The target was ferrous iron transport protein A from an Actinomycetes bacterium, and the binder was a nanobody.

Target sequence: MTISIGSRVKVRRDPDFGPGPWPAEPTATVIGPPQVVEGRNGALTTYWVEFDEPQTDADGDGPYATSQVLEKYLELEGA

Starting nanobody: EVQLVESGGGLVQAGGSLGLSCSASGLTFSLYNFGWYRQAPGKQREFVARIFGEVTIVYADTVKGRFTISRDNAKNTVYLQMNSLKPEDTAVYYCSSSRAGLERYWGQGTLVTVSS

A model of the two together, with the target as the first chain:
């Protein structure tokens, strides 16, 4: 599935990595085309997103305005 | 024993490129987040880039578009490709690893000097 630029998403956390990086599961806008990267079990699709509010990660680093995020952690708003 | 070993530092002229590597041992590599930090003389250590899990990435604004973080789980190695280097990129670069609920680990650092 291809997510369009401008799509509104919630960025879900990965429970296998504890609370982070985004424990609040923030809302964001997709700002770029899909990019494919090599994952442990084959190719993975990612997107760059811009957060509605800059995010601080679980180690206290940040704030970050944007991040590259796996498609599987993006929940489309209104889908 | 967890060990992170950086390599690839050196002297490079402004506008040049340099690739850093961080070899990790003593951990299950695929379960860790990794990052690059740097410390110039007389300054505090600053964030450069992080990769969370397999592919979630953030960059400091000062390096965005010029630096690329990546990981190779088969080689237990994290990379930082640095392009369009500037004298202000001169620093000791540190690799770091983290996992929720566990201590954060640091390498010994590798020196990058960018001359004008």
């Amino acid at each position: 599935m291809t997510i369009s630029i401008g799509s509104r998403v919630k960025v879900r956390r990965d429970p296998d990595f504890g609370p982070g990086p985004w424990p609040a599961e923030p809302t964001a806008t997709v700002i770029g085309p899909p990019q494919v990267v090599e994952g442990r079990n084959g190719a993975l699709t990612t997107y760059w997103v811009e957060f509605d509010e800059p995010q601080t990660d679980a180690d206290g680093d940040g704030p970050y305005a944007t991040s590259q995020v796996l498609e599987k952690y993006l929940e489309l708003e209104g889908a | 024993e967890v060990q992170l070993v950086e390599s690839g530092g050196g002297l490079v002229q402004a506008g040049g490129s340099l690739g850093l590597s961080c070899s990790a041992s003593g951990l299950t590599f695929s379960l860790y987040n990794f990052g690059w930090y740097r410390q110039a003389p007389g300054k505090q250590r600053e964030f450069v880039a992080r990769i969370f899990g397999e592919v979630t990435i953030v960059y400091a604004d000062t390096v965005k578009g010029r630096f690329t973080i990546s990981r190779d789980n088969a080689k237990n190695t994290v990379y930082l490709q640095m392009n369009s280097l500037k004298p202000e990129d001169t620093a000791v670069y540190y690799c770091s690893s983290s996992r929720a609920g566990l201590e954060r680990y640091w390498g010994q650092g590798t020196l990058v000097t960018v001359s004008s």

The site on the target combined strand residues, including V37, T46, W48 and the stretch from T66 to L70, with loops carrying P21, W22, Y64, Y73 and the acidic D57, D59 and D61. Residues are numbered sequentially along each chain, not by an antibody scheme.

Every structure and binding outcome here was computed, and none was measured. Each candidate was made from the working design, the best one up to that point, and compared with it.

## Candidate 1: R50K

In silico, the R50K variant's affinity improved over the starting design. Arginine at this CDR2 position formed salt bridges with the target's D57, D59 and D61, and lysine kept them all, while the binder's F52 gained packing against target W22. Lysine's smaller charged tip may have fitted the acidic loop more easily. R50K entered the working design.

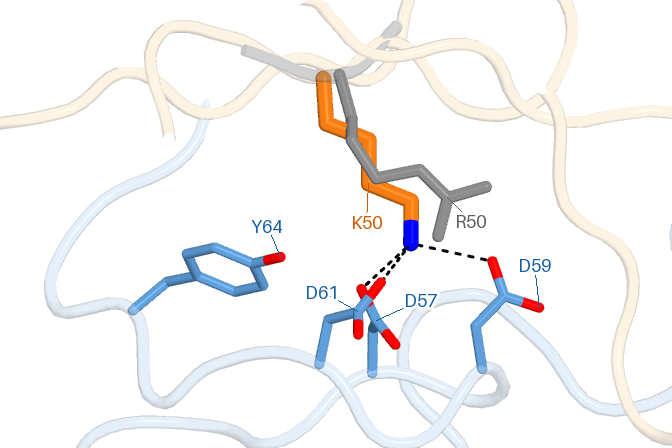
R50K beside target D57, D59, D61 and Y64, with the old side chain in gray, the new one in orange and target residues in blue. In every panel, a dashed line is a polar contact in that particular model; a bond that most other predictions lack is treated as absent in the text.

## Candidate 2: T56K

The computed verdict on T56K was strongly detrimental. The CDR2 threonine had only grazed the target's P21, W22 and S67 to V69, yet with lysine there the complex could not be modelled reliably. A lightly touching residue can still sit in tight quarters, and a long, charged chain probably had no room. Threonine stayed.

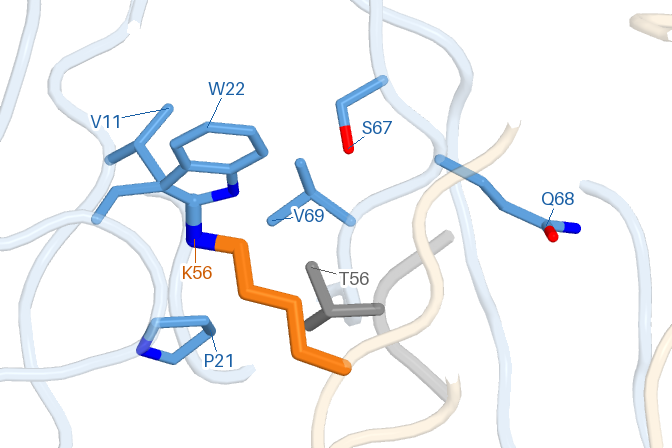
T56K with target V11, P21, W22, S67, Q68 and V69.

## Candidate 3: V58N

With V58N, predicted binding dropped sharply. The CDR2 valine had nestled against the target's W22, Y64 and S67, whereas the asparagine variant found no convincing placement. A polar amide is costly to strip of water, which likely made it a poor substitute beside these aromatic rings. The mutation was dropped.

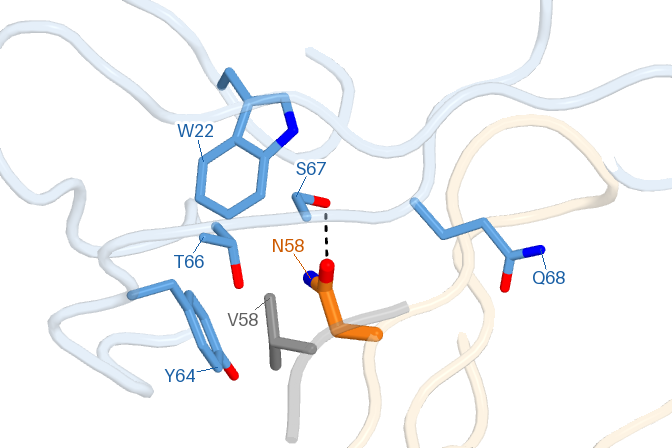
V58N with target W22, Y64, T66, S67 and Q68.

## Candidate 4: K50E

The modelled interaction of the K50E variant was far weaker than that of the working design. Lysine's salt bridges to target D57, D59 and D61 gave way to an uncertain binding mode. Glutamate removed the positive charge and offered a negative one to an acidic loop, presumably turning attraction into repulsion. Lysine was retained.

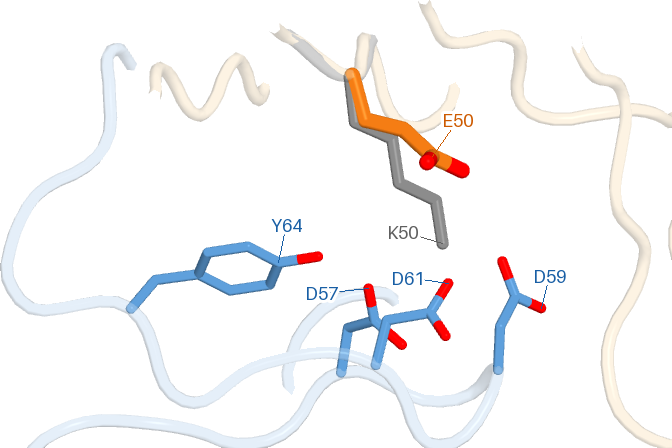
K50E, laid onto the earlier design's pose, with target D57, D59, D61 and Y64.

## Candidate 5: S98Y

Taken on its own, S98Y was predicted to disfavor binding. The CDR3 serine had hydrogen-bonded to the target's D59, and the tyrosine variant yielded no dependable complex. Both residues carry a hydroxyl, but tyrosine holds it at the far end of a bulky ring, probably too far out to do the same job. Serine remained.

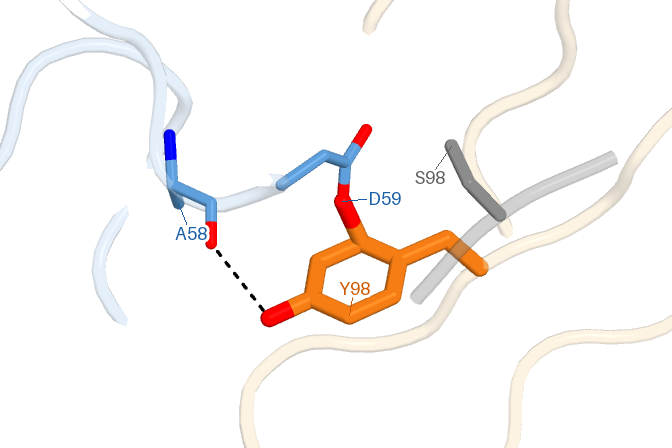
S98Y with target A58 and D59.

## Candidate 6: Y59P

The computed effect of Y59P was unfavorable for binding. The CDR2 tyrosine had rested against the target's W48, and with proline the binder's position became uncertain. Proline removed the aromatic ring and restricted the backbone, either of which could have contributed. It was not carried forward.

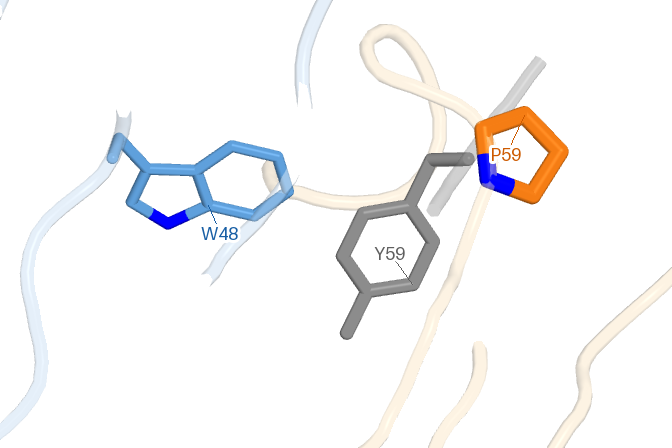
Y59P with target W48.

## Candidate 7: I57P

In silico, the I57P variant's affinity declined steeply. The backbone of this CDR2 isoleucine had hydrogen-bonded to the target's S67 and paired with the backbone of Q68, much as neighboring strands do in a sheet. The proline variant gave no trustworthy pose. Proline has no amide hydrogen to donate, so it probably broke that pairing. The working design was unchanged.

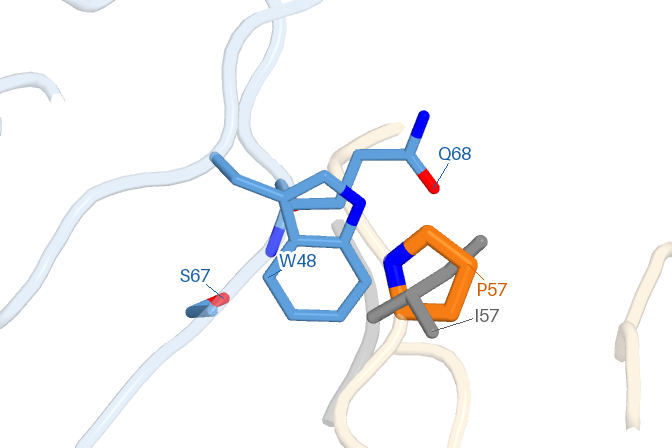
I57P, laid onto the earlier design's pose, with target W48, S67 and Q68.

## Candidate 8: V55Y

V55Y was predicted to be strongly beneficial. Valine at this CDR2 position had packed against the target's V37, T46 and L70. Tyrosine kept V37 and L70 and exchanged T46 for Q68, while the binder's S98 settled against target D59. The ring may have covered this strand surface better at that stage, although so modest a change in contacts did not fully explain the size of the gain. V55Y joined R50K in the working design.

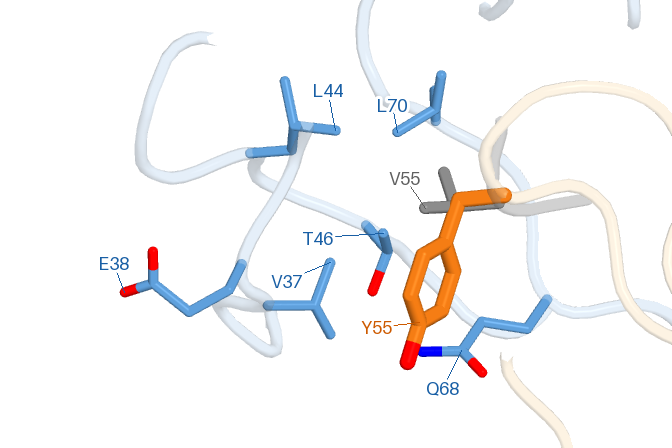
V55Y with target V37, E38, L44, T46, Q68 and L70.

## Candidate 9: K50I

When K50I was tried, binding fell steeply in the model. Isoleucine could form none of lysine's salt bridges with target D57, D59 and D61, and no reliable complex emerged. Glutamate had left open whether repulsion alone was to blame, but this neutral replacement suggested that losing the positive charge was itself costly. Lysine stayed.

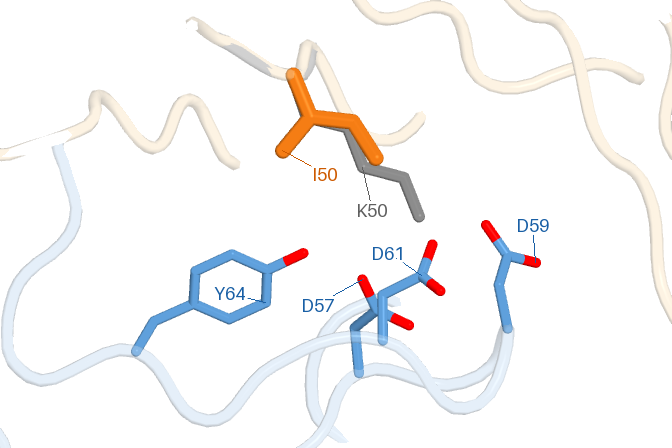
K50I, laid onto the earlier design's pose, with target D57, D59, D61 and Y64.

## Candidate 10: K50M

The K50M variant's predicted interaction lost much of its strength against the working design. Methionine is unbranched and flexible like lysine, but it has no charge to offer target D57, D59 and D61, and the binder could not be placed with confidence. A similar shape was apparently not enough, and the mutation was set aside.

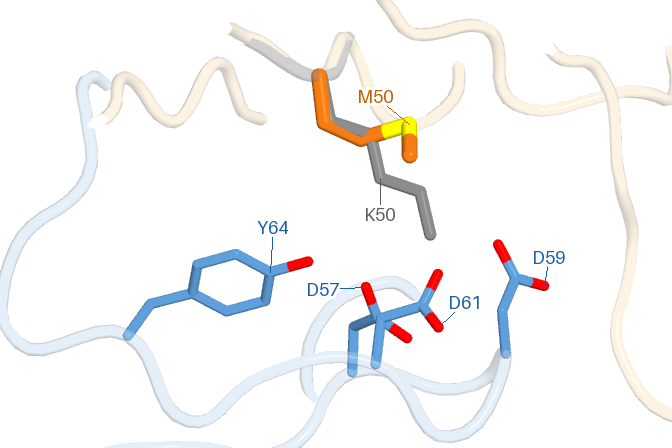
K50M, laid onto the earlier design's pose, with target D57, D59, D61 and Y64.

## Candidate 11: I57W

On its own, I57W appeared to favor binding in the model. Tryptophan preserved isoleucine's backbone hydrogen bonds to target S67 and Q68 and added packing against V37, T46, Q68 and L70. Its broad ring seemed well suited to this partly hydrophobic strand surface.

The binder's neighboring residues adjusted too. Y55 left target V37, met Y73 and formed a backbone hydrogen bond with L70, while binder E54 lost its contacts with target R40 and L44. The gain may therefore have reflected both the new ring and the reseated loop. I57W became part of the working design.

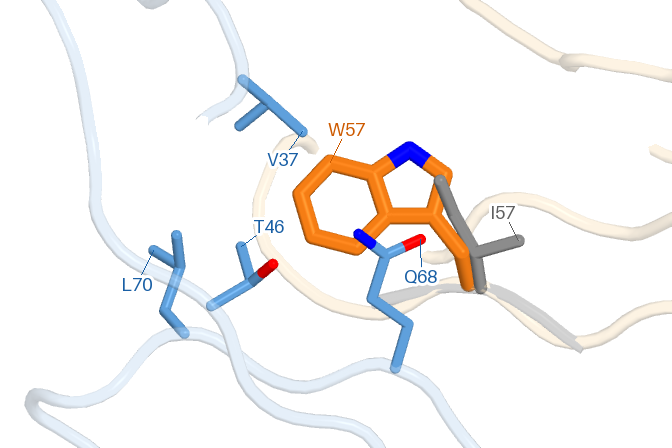
I57W with target V37, T46, Q68 and L70.

## Candidate 12: Y59L

For Y59L, the computed effect on binding was highly unfavorable. Leucine still touched the target's W48, as tyrosine had, but the rest of CDR2 shifted. Binder Y55 lost its backbone bond to target L70 and its packing on Y73, touching L44 instead, and binder T56 came away from target W22. Together with the proline result, this suggested that the tyrosine ring helped hold CDR2 in place. Tyrosine was kept.

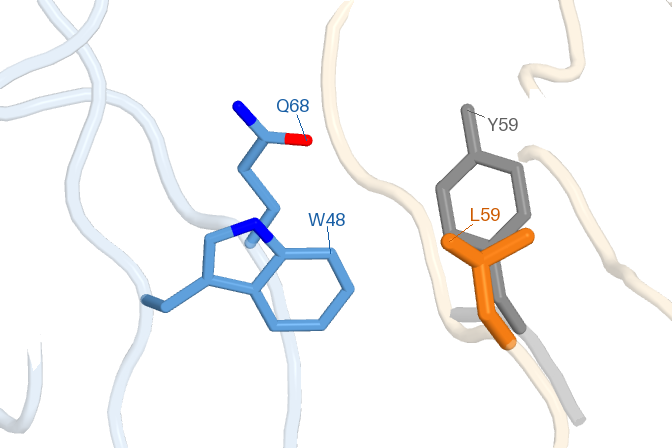
Y59L with target W48 and Q68.

## Candidate 13: N33F

In silico, the N33F variant's affinity declined relative to the working design. The CDR1 asparagine had hydrogen-bonded to target D59, whereas phenylalanine packed on target F17 and G20. The binder's Y37 and E54 gained contacts, but its F52, Y55 and T56 lost packing on target W22, L70 and P21, respectively. The new contacts apparently did not repay the lost hydrogen bond and looser CDR2, so asparagine remained.

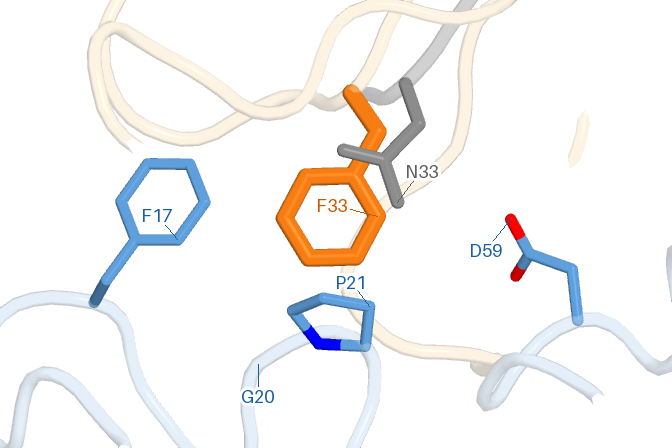
N33F with target F17, G20, P21 and D59.

## Candidate 14: K50V

The prediction for K50V was severely detrimental. Short, nonpolar valine could not replace lysine's salt bridges to target D57, D59 and D61, and the model settled on no credible pose. As with isoleucine and methionine, the likeliest cause was an acidic loop left without its countercharge. Lysine was again retained.

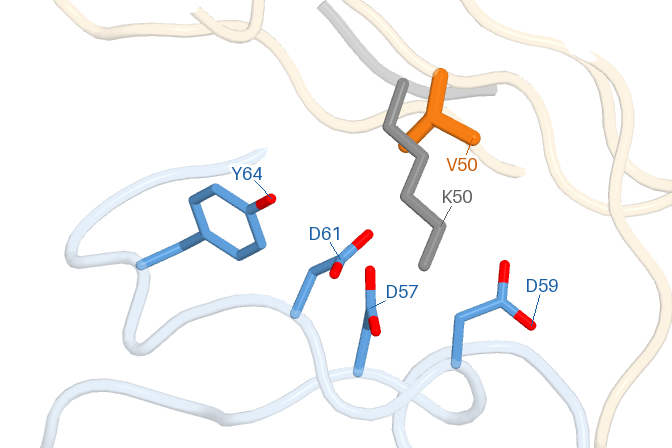
K50V, laid onto the earlier design's pose, with target D57, D59, D61 and Y64.

## Candidate 15: V58N

V58N was tried again, now alongside Y55 and W57, and modelled binding dropped sharply. This time the complex held together: asparagine kept valine's packing on target W22 and Y64 and hydrogen-bonded to S67. Binder Y37 gained contact with target D61 and binder F52 traded target W22 for D59, but binder N33 and S98 each lost a contact with D59. The added hydrogen bond probably could not pay for burying a polar group among aromatic rings. Valine stayed.

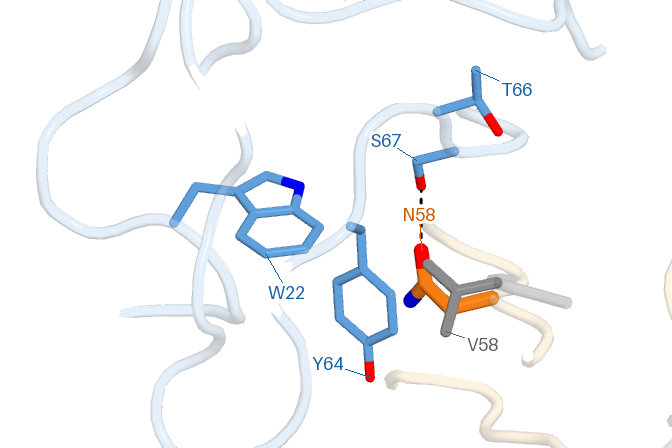
V58N with target W22, Y64, T66 and S67.

## Candidate 16: Y55D

The predicted interaction of the Y55D variant was about as strong as that of the working design. Tyrosine by then packed on target D14, P21, L70 and Y73. Aspartate gave up D14 and P21, kept the other packing and the backbone bond to L70, and added a hydrogen bond to Y73. With binder W57 covering the strand surface, a ring at position 55 seemed no longer essential. Without a clear gain, the working design kept tyrosine.

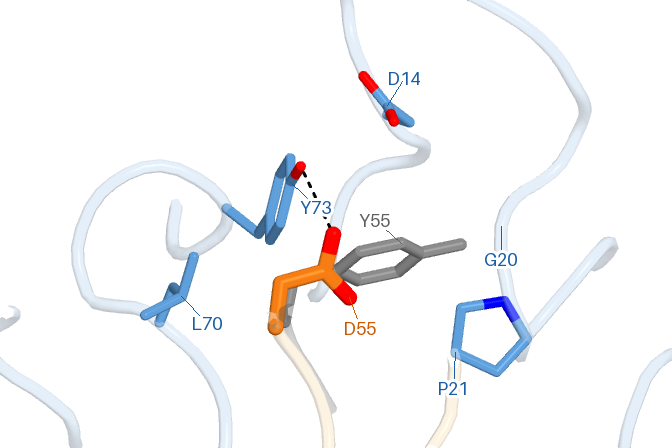
Y55D with target D14, G20, P21, L70 and Y73.

## Candidate 17: Y55W

Taken alone, Y55W appeared to disfavor binding in the prediction. Tryptophan kept the backbone bond to target L70 and the packing on L70 and Y73, but lost tyrosine's contacts with D14 and P21. Aspartate had lost these too without penalty, so the missing feature may have been a compensating hydrogen bond, or the larger ring may have fitted awkwardly. The mutation was not adopted.

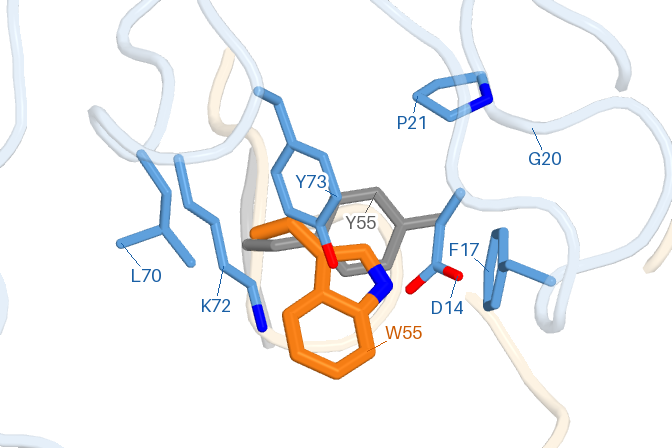
Y55W with target D14, F17, G20, P21, L70, K72 and Y73.

## The resulting design

The best design overall carried R50K, V55Y and I57W, all in CDR2. Its interface was modelled with confidence, and it was predicted to bind far better than the starting nanobody.

Final sequence: EVQLVESGGGLVQAGGSLGLSCSASGLTFSLYNFGWYRQAPGKQREFVAKIFGEYTWVYADTVKGRFTISRDNAKNTVYLQMNSLKPEDTAVYYCSSSRAGLERYWGQGTLVTVSS

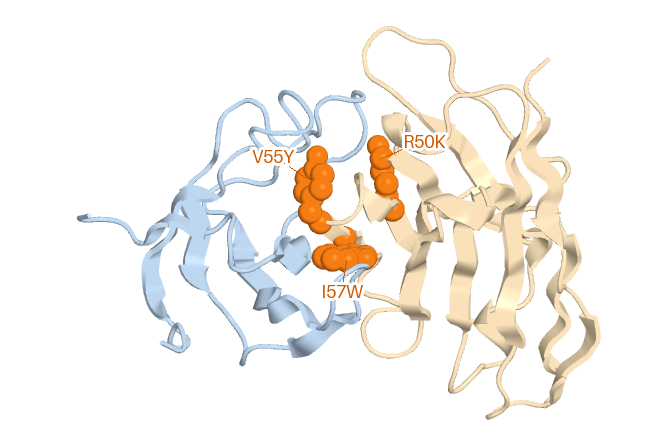
The whole final complex, with the target in pale blue, the binder in pale orange and the side chains that differ from the start as orange spheres.

## What this target wants from a binder

At the target's acidic loop, the predictions favored a positive charge at binder position 50 facing D57, D59 and D61, with lysine ahead of arginine. They also favored keeping the small polar N33 and S98 as partners for target D59 over replacing either with an aromatic ring. In the final model, binder R104 supplied a further salt bridge to target D61, though it was never varied.

Along the target's strands, the predictions favored a CDR2 backbone free to pair with Q68 and L70. The preferred binder side chains were tryptophan at 57 over the V37, T46 and L70 surface, nonpolar valine at 58 against W22 and Y64, tyrosine at 59 against W48, and compact threonine at 56. Position 55 was more forgiving: tyrosine far outperformed valine, and aspartate matched it once W57 was present.

The binder changes to avoid, by these predictions, were a neutral or acidic residue at 50, lysine at 56, proline at 57 or 59, asparagine at 58, leucine at 59, and extra bulk such as phenylalanine at 33, tryptophan at 55 or tyrosine at 98.